# Fitting a nanobody to the helical face of an Hpt domain

The chemical problem at this site is how to cover exposed leucines and aromatic rings while accommodating the charged side chains beside them. Burying nonpolar surface is generally favorable, but taking water away from a charge is costly unless another partner replaces it. The target is an Hpt domain-containing protein from a Verrucomicrobiota bacterium, and the binder is a nanobody.

Target sequence: MGSIHSDPRQLPLLDYHQLETFAVIGVADYLRLLTEVIEDIPKQMDQIRAAIQEGNVPQILARAHGLRGLVAYFGCVAMTESLAQLEKQEHFPPAQATAIHAELQSVWQQSLAALNAWQQSLPSSSP

Starting nanobody: QVQLQESGGGLVQAGGSLRLSCAASGNTFSDDDIGWYRQAPGKEREFVAAILIGDYTLYADSVKGRFTISRDNAKNTVYLQMNSLKPEDTAVYYCASDSPKYWGQGTQVTVSS

A model of the two together, with the target as the first chain:
């Protein structure tokens, strides 16, 4: 976790120790799975927005929990914390749906950029 | 600390089925991702399937439609149902947790033609 406070905006985007260890053990499969997940994560964020708009608290929590597990698996620290904070919210006014989605989207876009940069650093000459 | 124990491996004819079990002991079973990996002789260890927090499942392309991963929280156990087995599935199968950080000792699966 490092020395950063629990504010998701102050955490590193990725856990590079986790990524490096996983890549050594199964890098080809990890990268292929990441490609599939990149397309699925925005859909899951949309599903969270829709659940908030519907006032369906059990669905909001279930989808946030599942998405947190998915992004944690790929070492996305900031996304993991953002979703953990969402799971701890007591109230989900439907009017907050767009703002919550925009926050998740912003953290995800930064995380994705970092993943792409990390991926580009792997193939050529890492002894 | 998590301890993992695989079971259910064995010899099976092509087209057959096996069910592997990964029994977990320790504090945080329900908060862990559990995955299956395999290593054939002379090859690197490769990903097979995982069940994540919230029961999201991931599969290697080579096993999609044939293998199913599931979790039984009451027994702290993850299962890998392997159907339509092929000789290419012959390997030592390992379960692992925490993306992965903790590994079992492995169970041999041998698929004869």
């Amino acid at each position: 976790m490092g020395s950063i406070h629990s504010d998701p905006r102050q955490l590193p985007l990725l856990d590079y120790h986790q990524l490096e260890t996983f890549a050594v053990i199964g890098v080809a499969d990890y990268l292929r799975l990441l490609t599939e997940v990149i397309e699925d994560i925005p859909k899951q964020m949309d599903q969270i927005r829709a659940a908030i708009q519907e006032g369906n608290v059990p669905q909001i929590l279930a989808r946030a929990h599942g998405l947190r597990g998915l992004v944690a698996y790929f070492g996305c620290v900031a996304m993991t914390e953002s979703l953990a904070q969402l799971e701890k919210q007591e109230h989900f006014p439907p009017a907050q749906a767009t703002a919550i989605h925009a926050e998740l989207q912003s953290v995800w876009q930064q995380s994705l950029a970092a993943l792409n940069a990390w991926q580009q650093s792997l193939p050529s000459s890492s002894p | 600390q998590v301890q993992l124990q695989e079971s259910g491996g064995g010899l099976v004819q092509a087209g057959g089925s096996l069910r592997l079990s990964c029994a977990a002991s320790g504090n945080t079973f329900s908060d862990d991702d559990i995955g299956w990996y395999r290593q054939a002789p002379g090859k690197e260890r490769e990903f097979v399937a995982a069940i994540l927090i919230g029961d999201y499942t991931l599969y290697a392309d080579s096993v999609k439609g044939r293998f199913t991963i599931s979790r039984d929280n009451a027994k702290n156990t993850v299962y890998l149902q392997m159907n339509s087995l092929k000789p290419e599935d012959t390997a030592v199968y390992y379960c692992a947790s925490d993306s992965p950080k903790y590994w079992g000792q492995g169970t041999q699966v041998t698929v004869s033609s």

Numbering is sequential along each chain and follows no antibody scheme. Each candidate is built on, and compared with, the parent sequence, meaning the best design so far. All structures and outcomes here are computed predictions, with no experimental measurement behind them.

## Gly54His

Binder Gly54, in CDR2, only grazes target His65 and Gly66. Changing it to histidine is predicted to diminish binding. The ring rests against target Ala62 and Gly66, while binder Phe47 loses its backbone hydrogen bond to target Asp29. The loop may need glycine's flexibility or small size. The parent sequence stays.

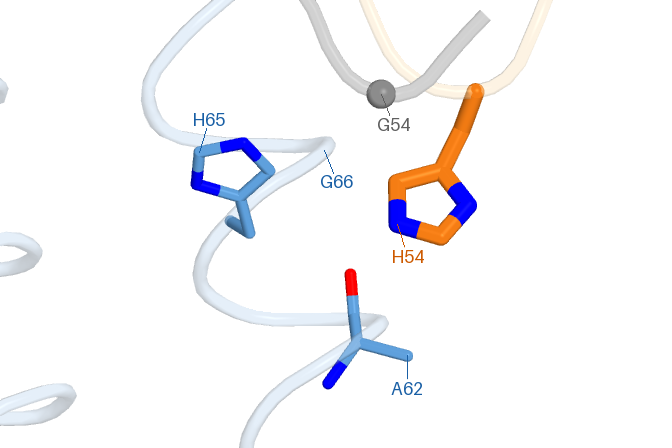
Gly54His near target Ala62, His65 and Gly66, with the old residue in gray, the new one in orange and the target's residues in blue. Dashes in these pictures mark polar contacts in a single prediction; a bond that most other predictions lack is treated as absent in the text.

## Asp33Phe and Tyr59Asp

Binder Asp33 in CDR1 lies against target Tyr73, and Tyr59 in CDR2 brushes target Arg32 and Leu33. With phenylalanine at 33 and aspartate at 59, predicted binding is much weaker, and both changes are dropped.

The new residues keep the same neighbors. Elsewhere, binder Leu58 loses target Phe74, binder Asp61 stops packing against target Arg32, and the salt bridge from binder Lys64 to target Glu36 breaks. The interface may have shifted, but this candidate alone cannot assign the cause.

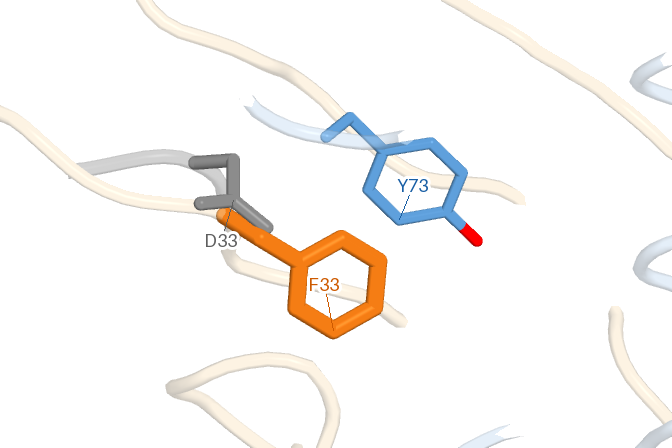
Asp33Phe beside target Tyr73.

## Ser99Phe and Pro100Leu

In the binder's CDR3, Ser99 contacts target Gln18 and Pro100 contacts target Phe22. Replacing them with phenylalanine and leucine, respectively, is predicted to boost binding, and both enter the parent sequence.

Phe99 reaches target Gln18, Phe22, Ala72 and Tyr73, while Leu100 covers target Thr21, Phe22 and Ile25. The larger side chains probably bury more of this mostly nonpolar patch, though their separate contributions are unknown.

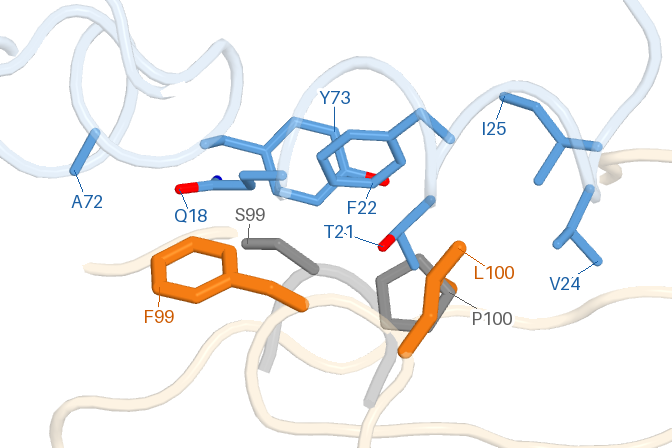
Ser99Phe and Pro100Leu among target Gln18, Thr21, Phe22, Ile25, Ala72 and Tyr73.

## Leu52Gly

Binder Leu52 in CDR2 sits against target Leu70 and Tyr73. A candidate with glycine here is expected to be a much weaker binder and is set aside. It has no reliable bound arrangement, plausibly because removing the side chain leaves a hole in the nonpolar interface.

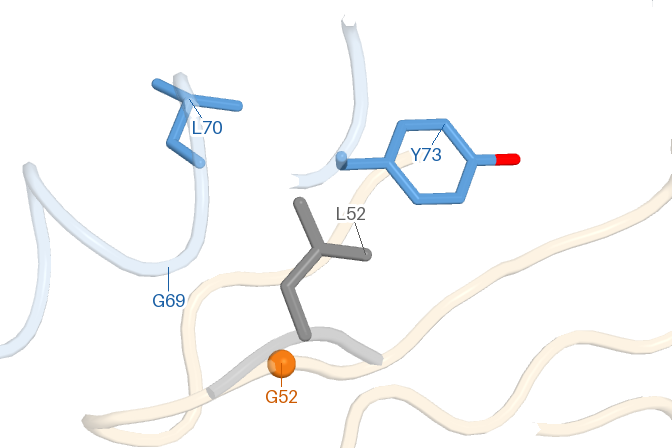
Leu52Gly with target Gly69, Leu70 and Tyr73.

## Leu52Tyr

Tyrosine now replaces the same leucine, which touches target Leu70 and Tyr73. Predicted binding is far weaker, so leucine stays. The nanobody's placement is too uncertain to read contacts from, but a long, rigid ring may not fit this close to the helix.

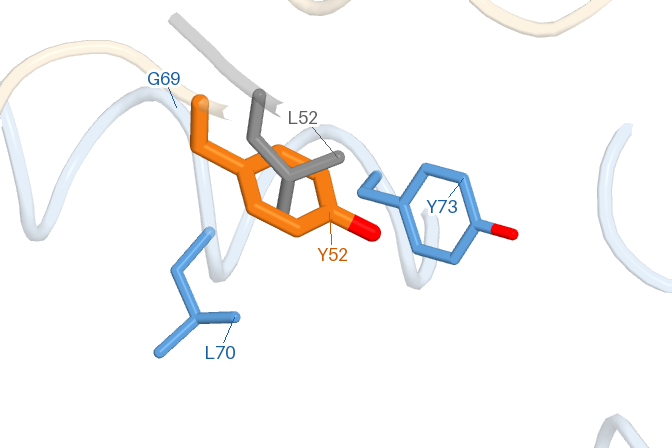
Leu52Tyr with target Gly69, Leu70 and Tyr73.

## Leu58Val

Binder Leu58, also in CDR2, nestles among target Leu33, Tyr73 and Phe74. Shortening it to valine is predicted to diminish binding sharply, and the change is discarded. No dependable model of the complex emerges. Valine is still hydrophobic, but it probably lacks the reach to fill this space.

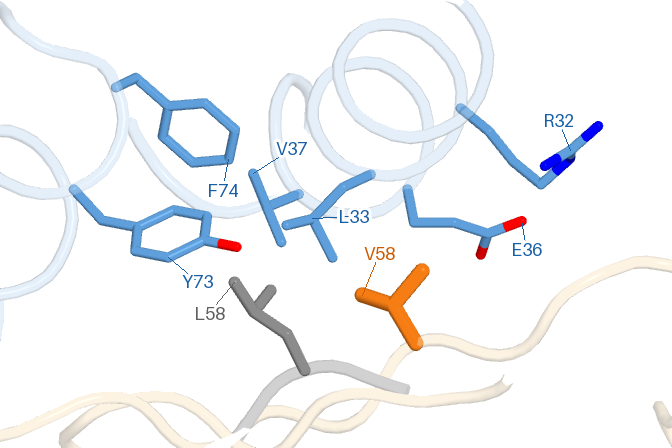
Leu58Val facing target Arg32, Leu33, Glu36, Val37, Tyr73 and Phe74.

## Leu52Val and Tyr59Arg

This candidate puts valine in place of binder Leu52, which contacts target Leu70 and Tyr73, and arginine in place of Tyr59, which skims target Leu33. It is expected to be a weaker binder and is not kept.

Val52 touches target Gly69 and Tyr73 but misses Leu70, and Arg59 remains peripheral. A poorer shape match at 52 is plausible, although the added charge may contribute.

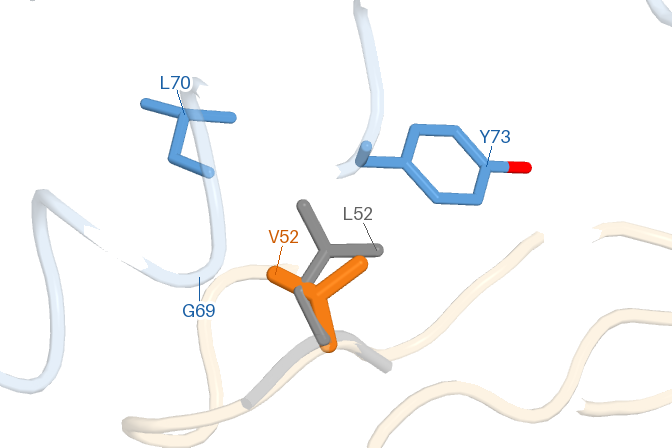
Leu52Val near target Gly69, Leu70 and Tyr73.

## Ile34Val

Binder Ile34 in CDR1 makes no lasting contact with the target. Trimming it to valine gives stronger predicted binding, and Val34 joins the parent sequence.

Valine makes no lasting contact either, so the contacts do not explain the gain. This position usually points into a nanobody's core, where it could affect how the neighboring loops sit.

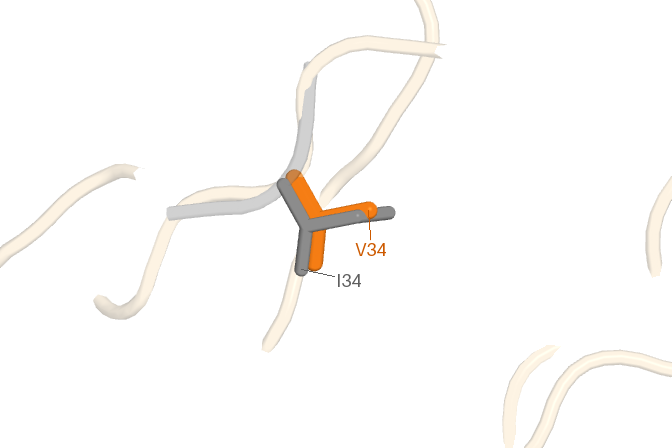
Ile34Val, with no target residue near enough to draw.

## Tyr59Asp

Binder Tyr59, in glancing contact with target Leu33, now changes to aspartate on its own. Predicted binding is essentially unchanged, and the parent sequence keeps tyrosine.

Asp59 grazes target Arg32 and Leu33. A hydrogen bond from binder framework residue Tyr37 to target Tyr73 disappears, as does the contact of binder Leu58 with target Phe74, without evident cost. This points to Asp33Phe as the likelier problem in the earlier pair, although the parent sequence has changed since then.

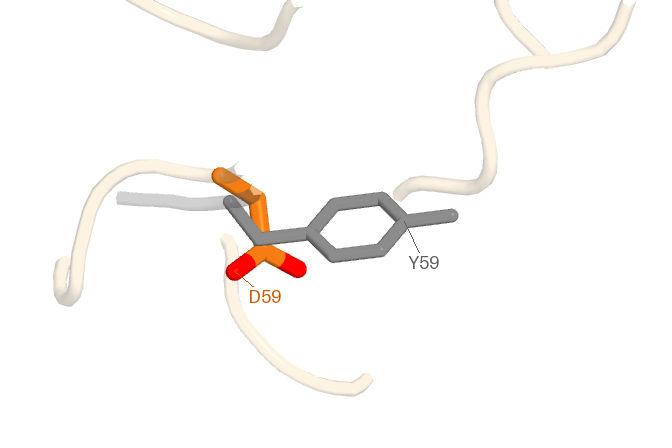
Tyr59Asp, with no target residue within drawing distance.

## Leu58Tyr

Tyrosine takes the place of binder Leu58 beside target Leu33, Tyr73 and Phe74. The candidate is expected to be a far weaker binder, so Leu58 remains.

Tyr58 contacts target Leu33, Val37 and Leu70 and hydrogen bonds to Asp40. Binder Tyr56 gives up its own bond to Asp40, instead bonding to target Gln44 and leaning on Gly66. Accommodating the new hydroxyl may force an unfavorable rearrangement, so a new hydrogen bond need not be a net gain.

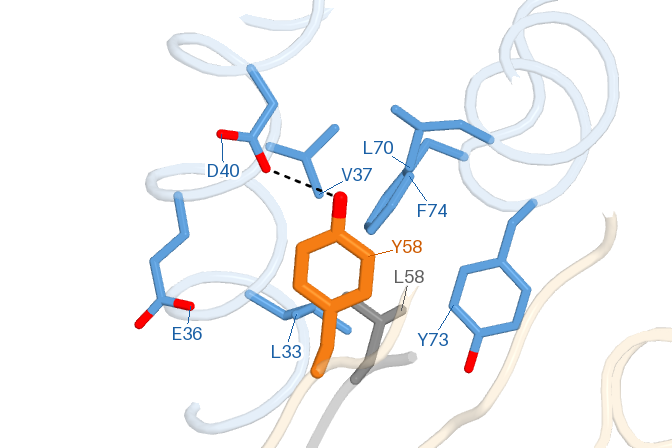
Leu58Tyr among target Leu33, Val37, Asp40, Leu70, Tyr73 and Phe74.

## Gly54Pro and Tyr56Trp

In CDR2, binder Gly54 brushes target His65 and Gly66, while Tyr56 lies on target Leu70 and hydrogen bonds to Asp40. Proline at 54 with tryptophan at 56 is predicted to diminish binding greatly, and neither is retained.

Pro54 meets target Gly66, and binder Ala50 settles against target Tyr73. Trp56 touches Asp40 and Leu70 without the hydrogen bond. Covering a carboxylate without satisfying it could be costly, as could stiffening the loop.

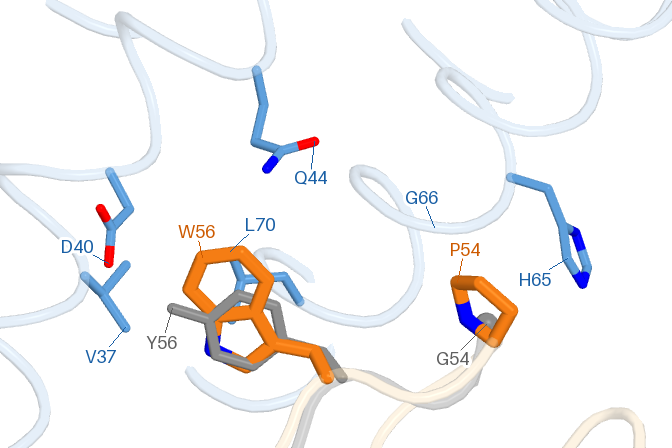
Gly54Pro and Tyr56Trp near target Asp40, Gln44, His65, Gly66 and Leu70.

## Leu52Met and Leu100Phe

Binder Leu52, against target Leu70 and Tyr73, becomes methionine, and Leu100, against target Thr21, Phe22 and Ile25, becomes phenylalanine. Predicted binding is weaker, so both leucines stay.

Phe100 keeps the same partners, whereas Met52 holds only Tyr73. That hints at a poorer fit at 52, without clearing Phe100.

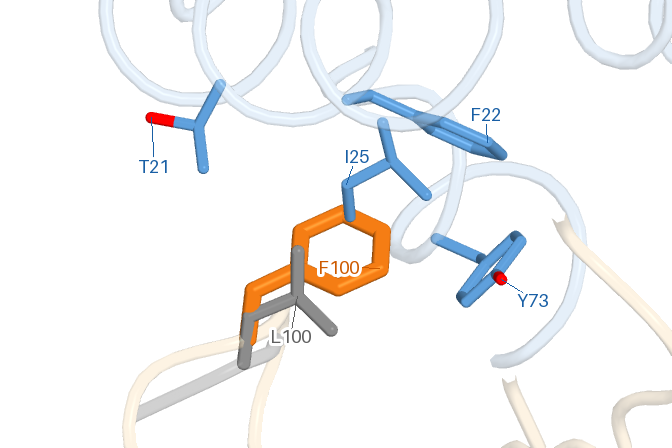
Leu100Phe beside target Thr21, Phe22, Ile25 and Tyr73.

## Leu52Ile

Binder Leu52, the neighbor of target Leu70 and Tyr73, is exchanged for its isomer isoleucine. This is predicted to diminish binding substantially, and the parent sequence stands.

Ile52 keeps both partners and adds target Gly69, while binder Tyr37 loses its hydrogen bond to Tyr73. That bond also vanishes harmlessly with Tyr59Asp, so the contacts explain little. Branching next to the backbone may simply be a poor shape here.

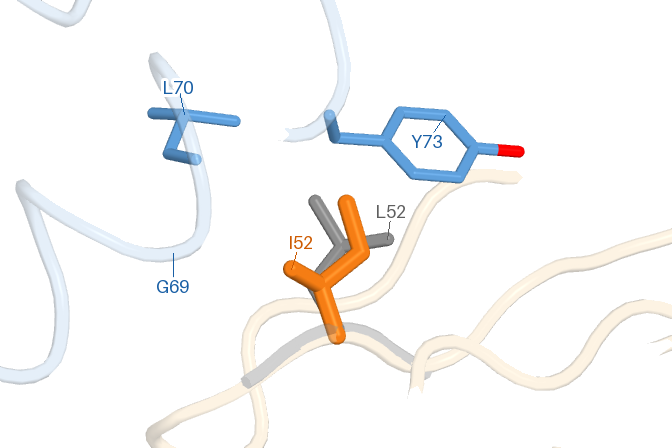
Leu52Ile against target Gly69, Leu70 and Tyr73.

## Ala50Tyr and Ile53Asp

In CDR2, binder Ala50 just reaches target Tyr73, and Ile53 rests on target His65 and Gly69. With tyrosine at 50 and aspartate at 53, predicted binding is much weaker, and the pair is rejected.

The bound geometry is uncertain. Crowding at 50 and the replacement of a nonpolar contact by a charge at 53 are both possible causes.

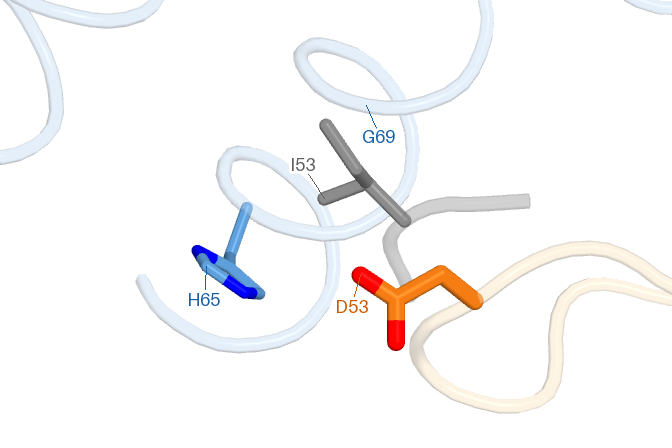
Ile53Asp near target His65 and Gly69.

## Ala50Tyr and Leu52Phe

Here tyrosine replaces binder Ala50, at the edge of target Tyr73, and phenylalanine replaces Leu52, on target Leu70 and Tyr73. The result is expected to be a much weaker binder and is not carried forward. It cannot be placed reliably on the target, perhaps because the rings compete for limited room around Tyr73.

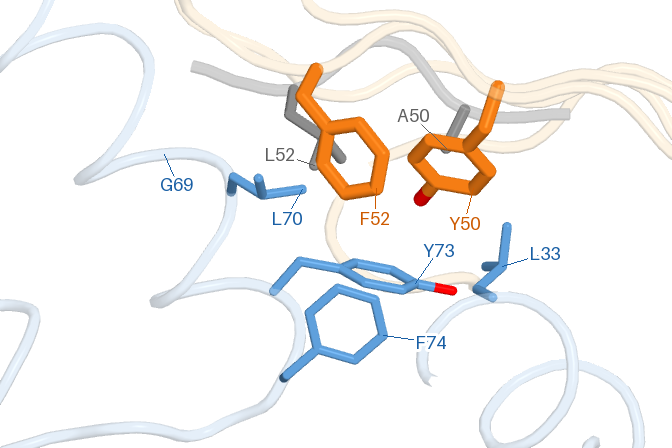
Ala50Tyr and Leu52Phe with target Leu33, Gly69, Leu70, Tyr73 and Phe74.

## Gly54Ile

Binder Gly54, lightly touching target His65 and Gly66, changes to isoleucine. Predicted binding is weaker, and glycine is kept.

Ile54 lies against target Ala62, His65 and Gly66. As with histidine, extra contact brings no benefit, which supports the idea that the loop's geometry suits glycine.

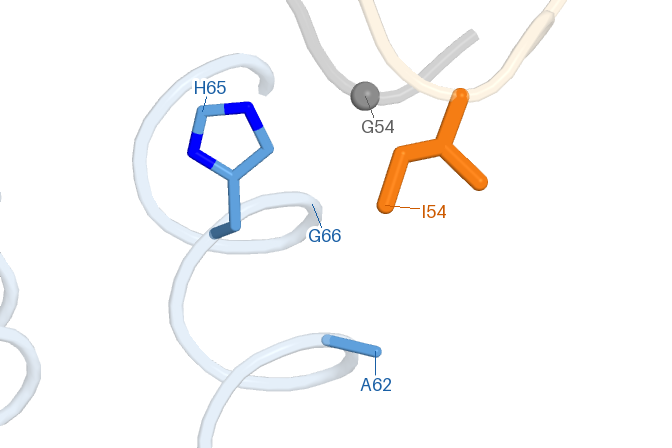
Gly54Ile beside target Ala62, His65 and Gly66.

## Asp33Glu

Binder Asp33, resting on target Tyr73, is lengthened to glutamate. The change is predicted to boost binding and becomes part of the parent sequence.

Glu33 still contacts Tyr73, while binder Tyr37 loses its hydrogen bond to that residue and binder Leu58 loses target Phe74. These contacts do not account for the gain. Possibly the extra methylene lets the chain lie along the ring with its charge better exposed to water.

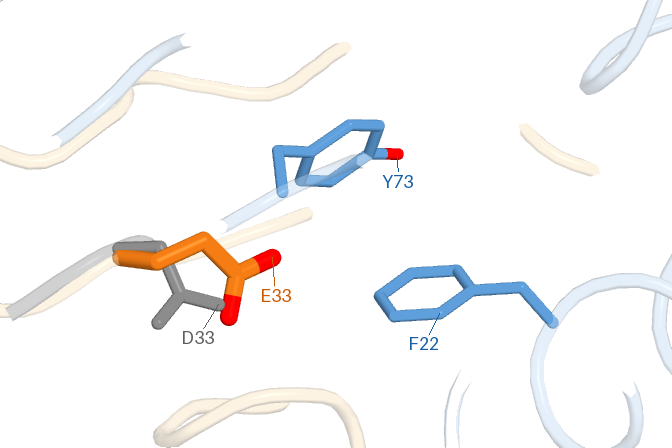
Asp33Glu near target Phe22 and Tyr73.

## Leu58Phe

Binder Leu58, now touching target Leu33 and Tyr73, changes to phenylalanine. Predicted binding is about the same, so the parent sequence keeps leucine.

Phe58 contacts target Leu33, Val37, Leu70, Tyr73 and Phe74, but binder Tyr56 loses its hydrogen bond to target Asp40. Broader packing may offset that loss. Since a ring is tolerated, the hydroxyl is the likely liability in Leu58Tyr.

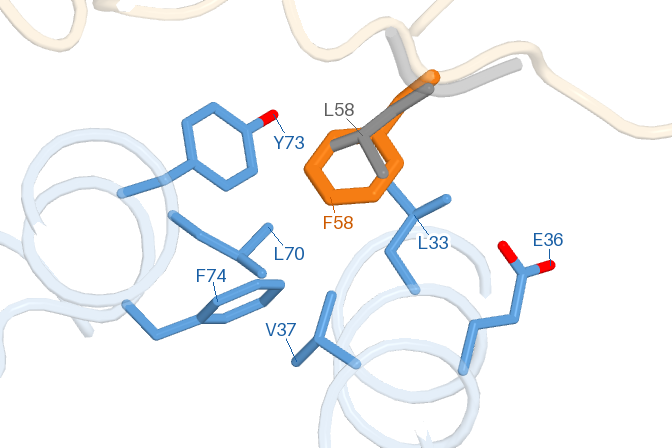
Leu58Phe among target Leu33, Val37, Leu70, Tyr73 and Phe74.

## The resulting design

The best design combines Asp33Glu, Ile34Val, Ser99Phe and Pro100Leu. It is expected to be a much stronger binder than the starting nanobody, and its interface is modelled with confidence.

Final nanobody: QVQLQESGGGLVQAGGSLRLSCAASGNTFSDDEVGWYRQAPGKEREFVAAILIGDYTLYADSVKGRFTISRDNAKNTVYLQMNSLKPEDTAVYYCASDFLKYWGQGTQVTVSS

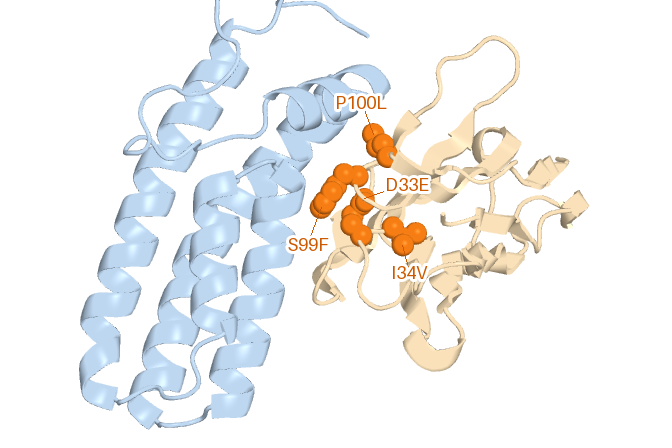
The final complex, with the target in pale blue, the binder in pale orange and the side chains that differ from the start as orange spheres.

## What this target wants from a binder

The predictions favor closely fitted nonpolar side chains around target Leu33, Leu70 and Tyr73. Binder position 52 prefers leucine to every alternative tried, even its isomer. Position 58 accepts leucine or phenylalanine, but neither the shorter valine nor the more polar tyrosine. In CDR3, Phe99 and Leu100 are favored as a pair to cover the patch around target Phe22.

Around this center, the favored model keeps binder Ile53 on target His65 and Gly69, binder Tyr56 hydrogen bonded to target Asp40, and salt bridges from binder Asp61 and Lys64 to target Arg32 and Glu36, respectively. Glutamate is preferred at binder position 33 and valine at 34, while 59 tolerates aspartate.

The predictions argue against adding a side chain at binder Gly54. They also disfavor aromatic rings at 33 or 50, aspartate at 53 and tryptophan at 56, although that evidence comes only from paired changes.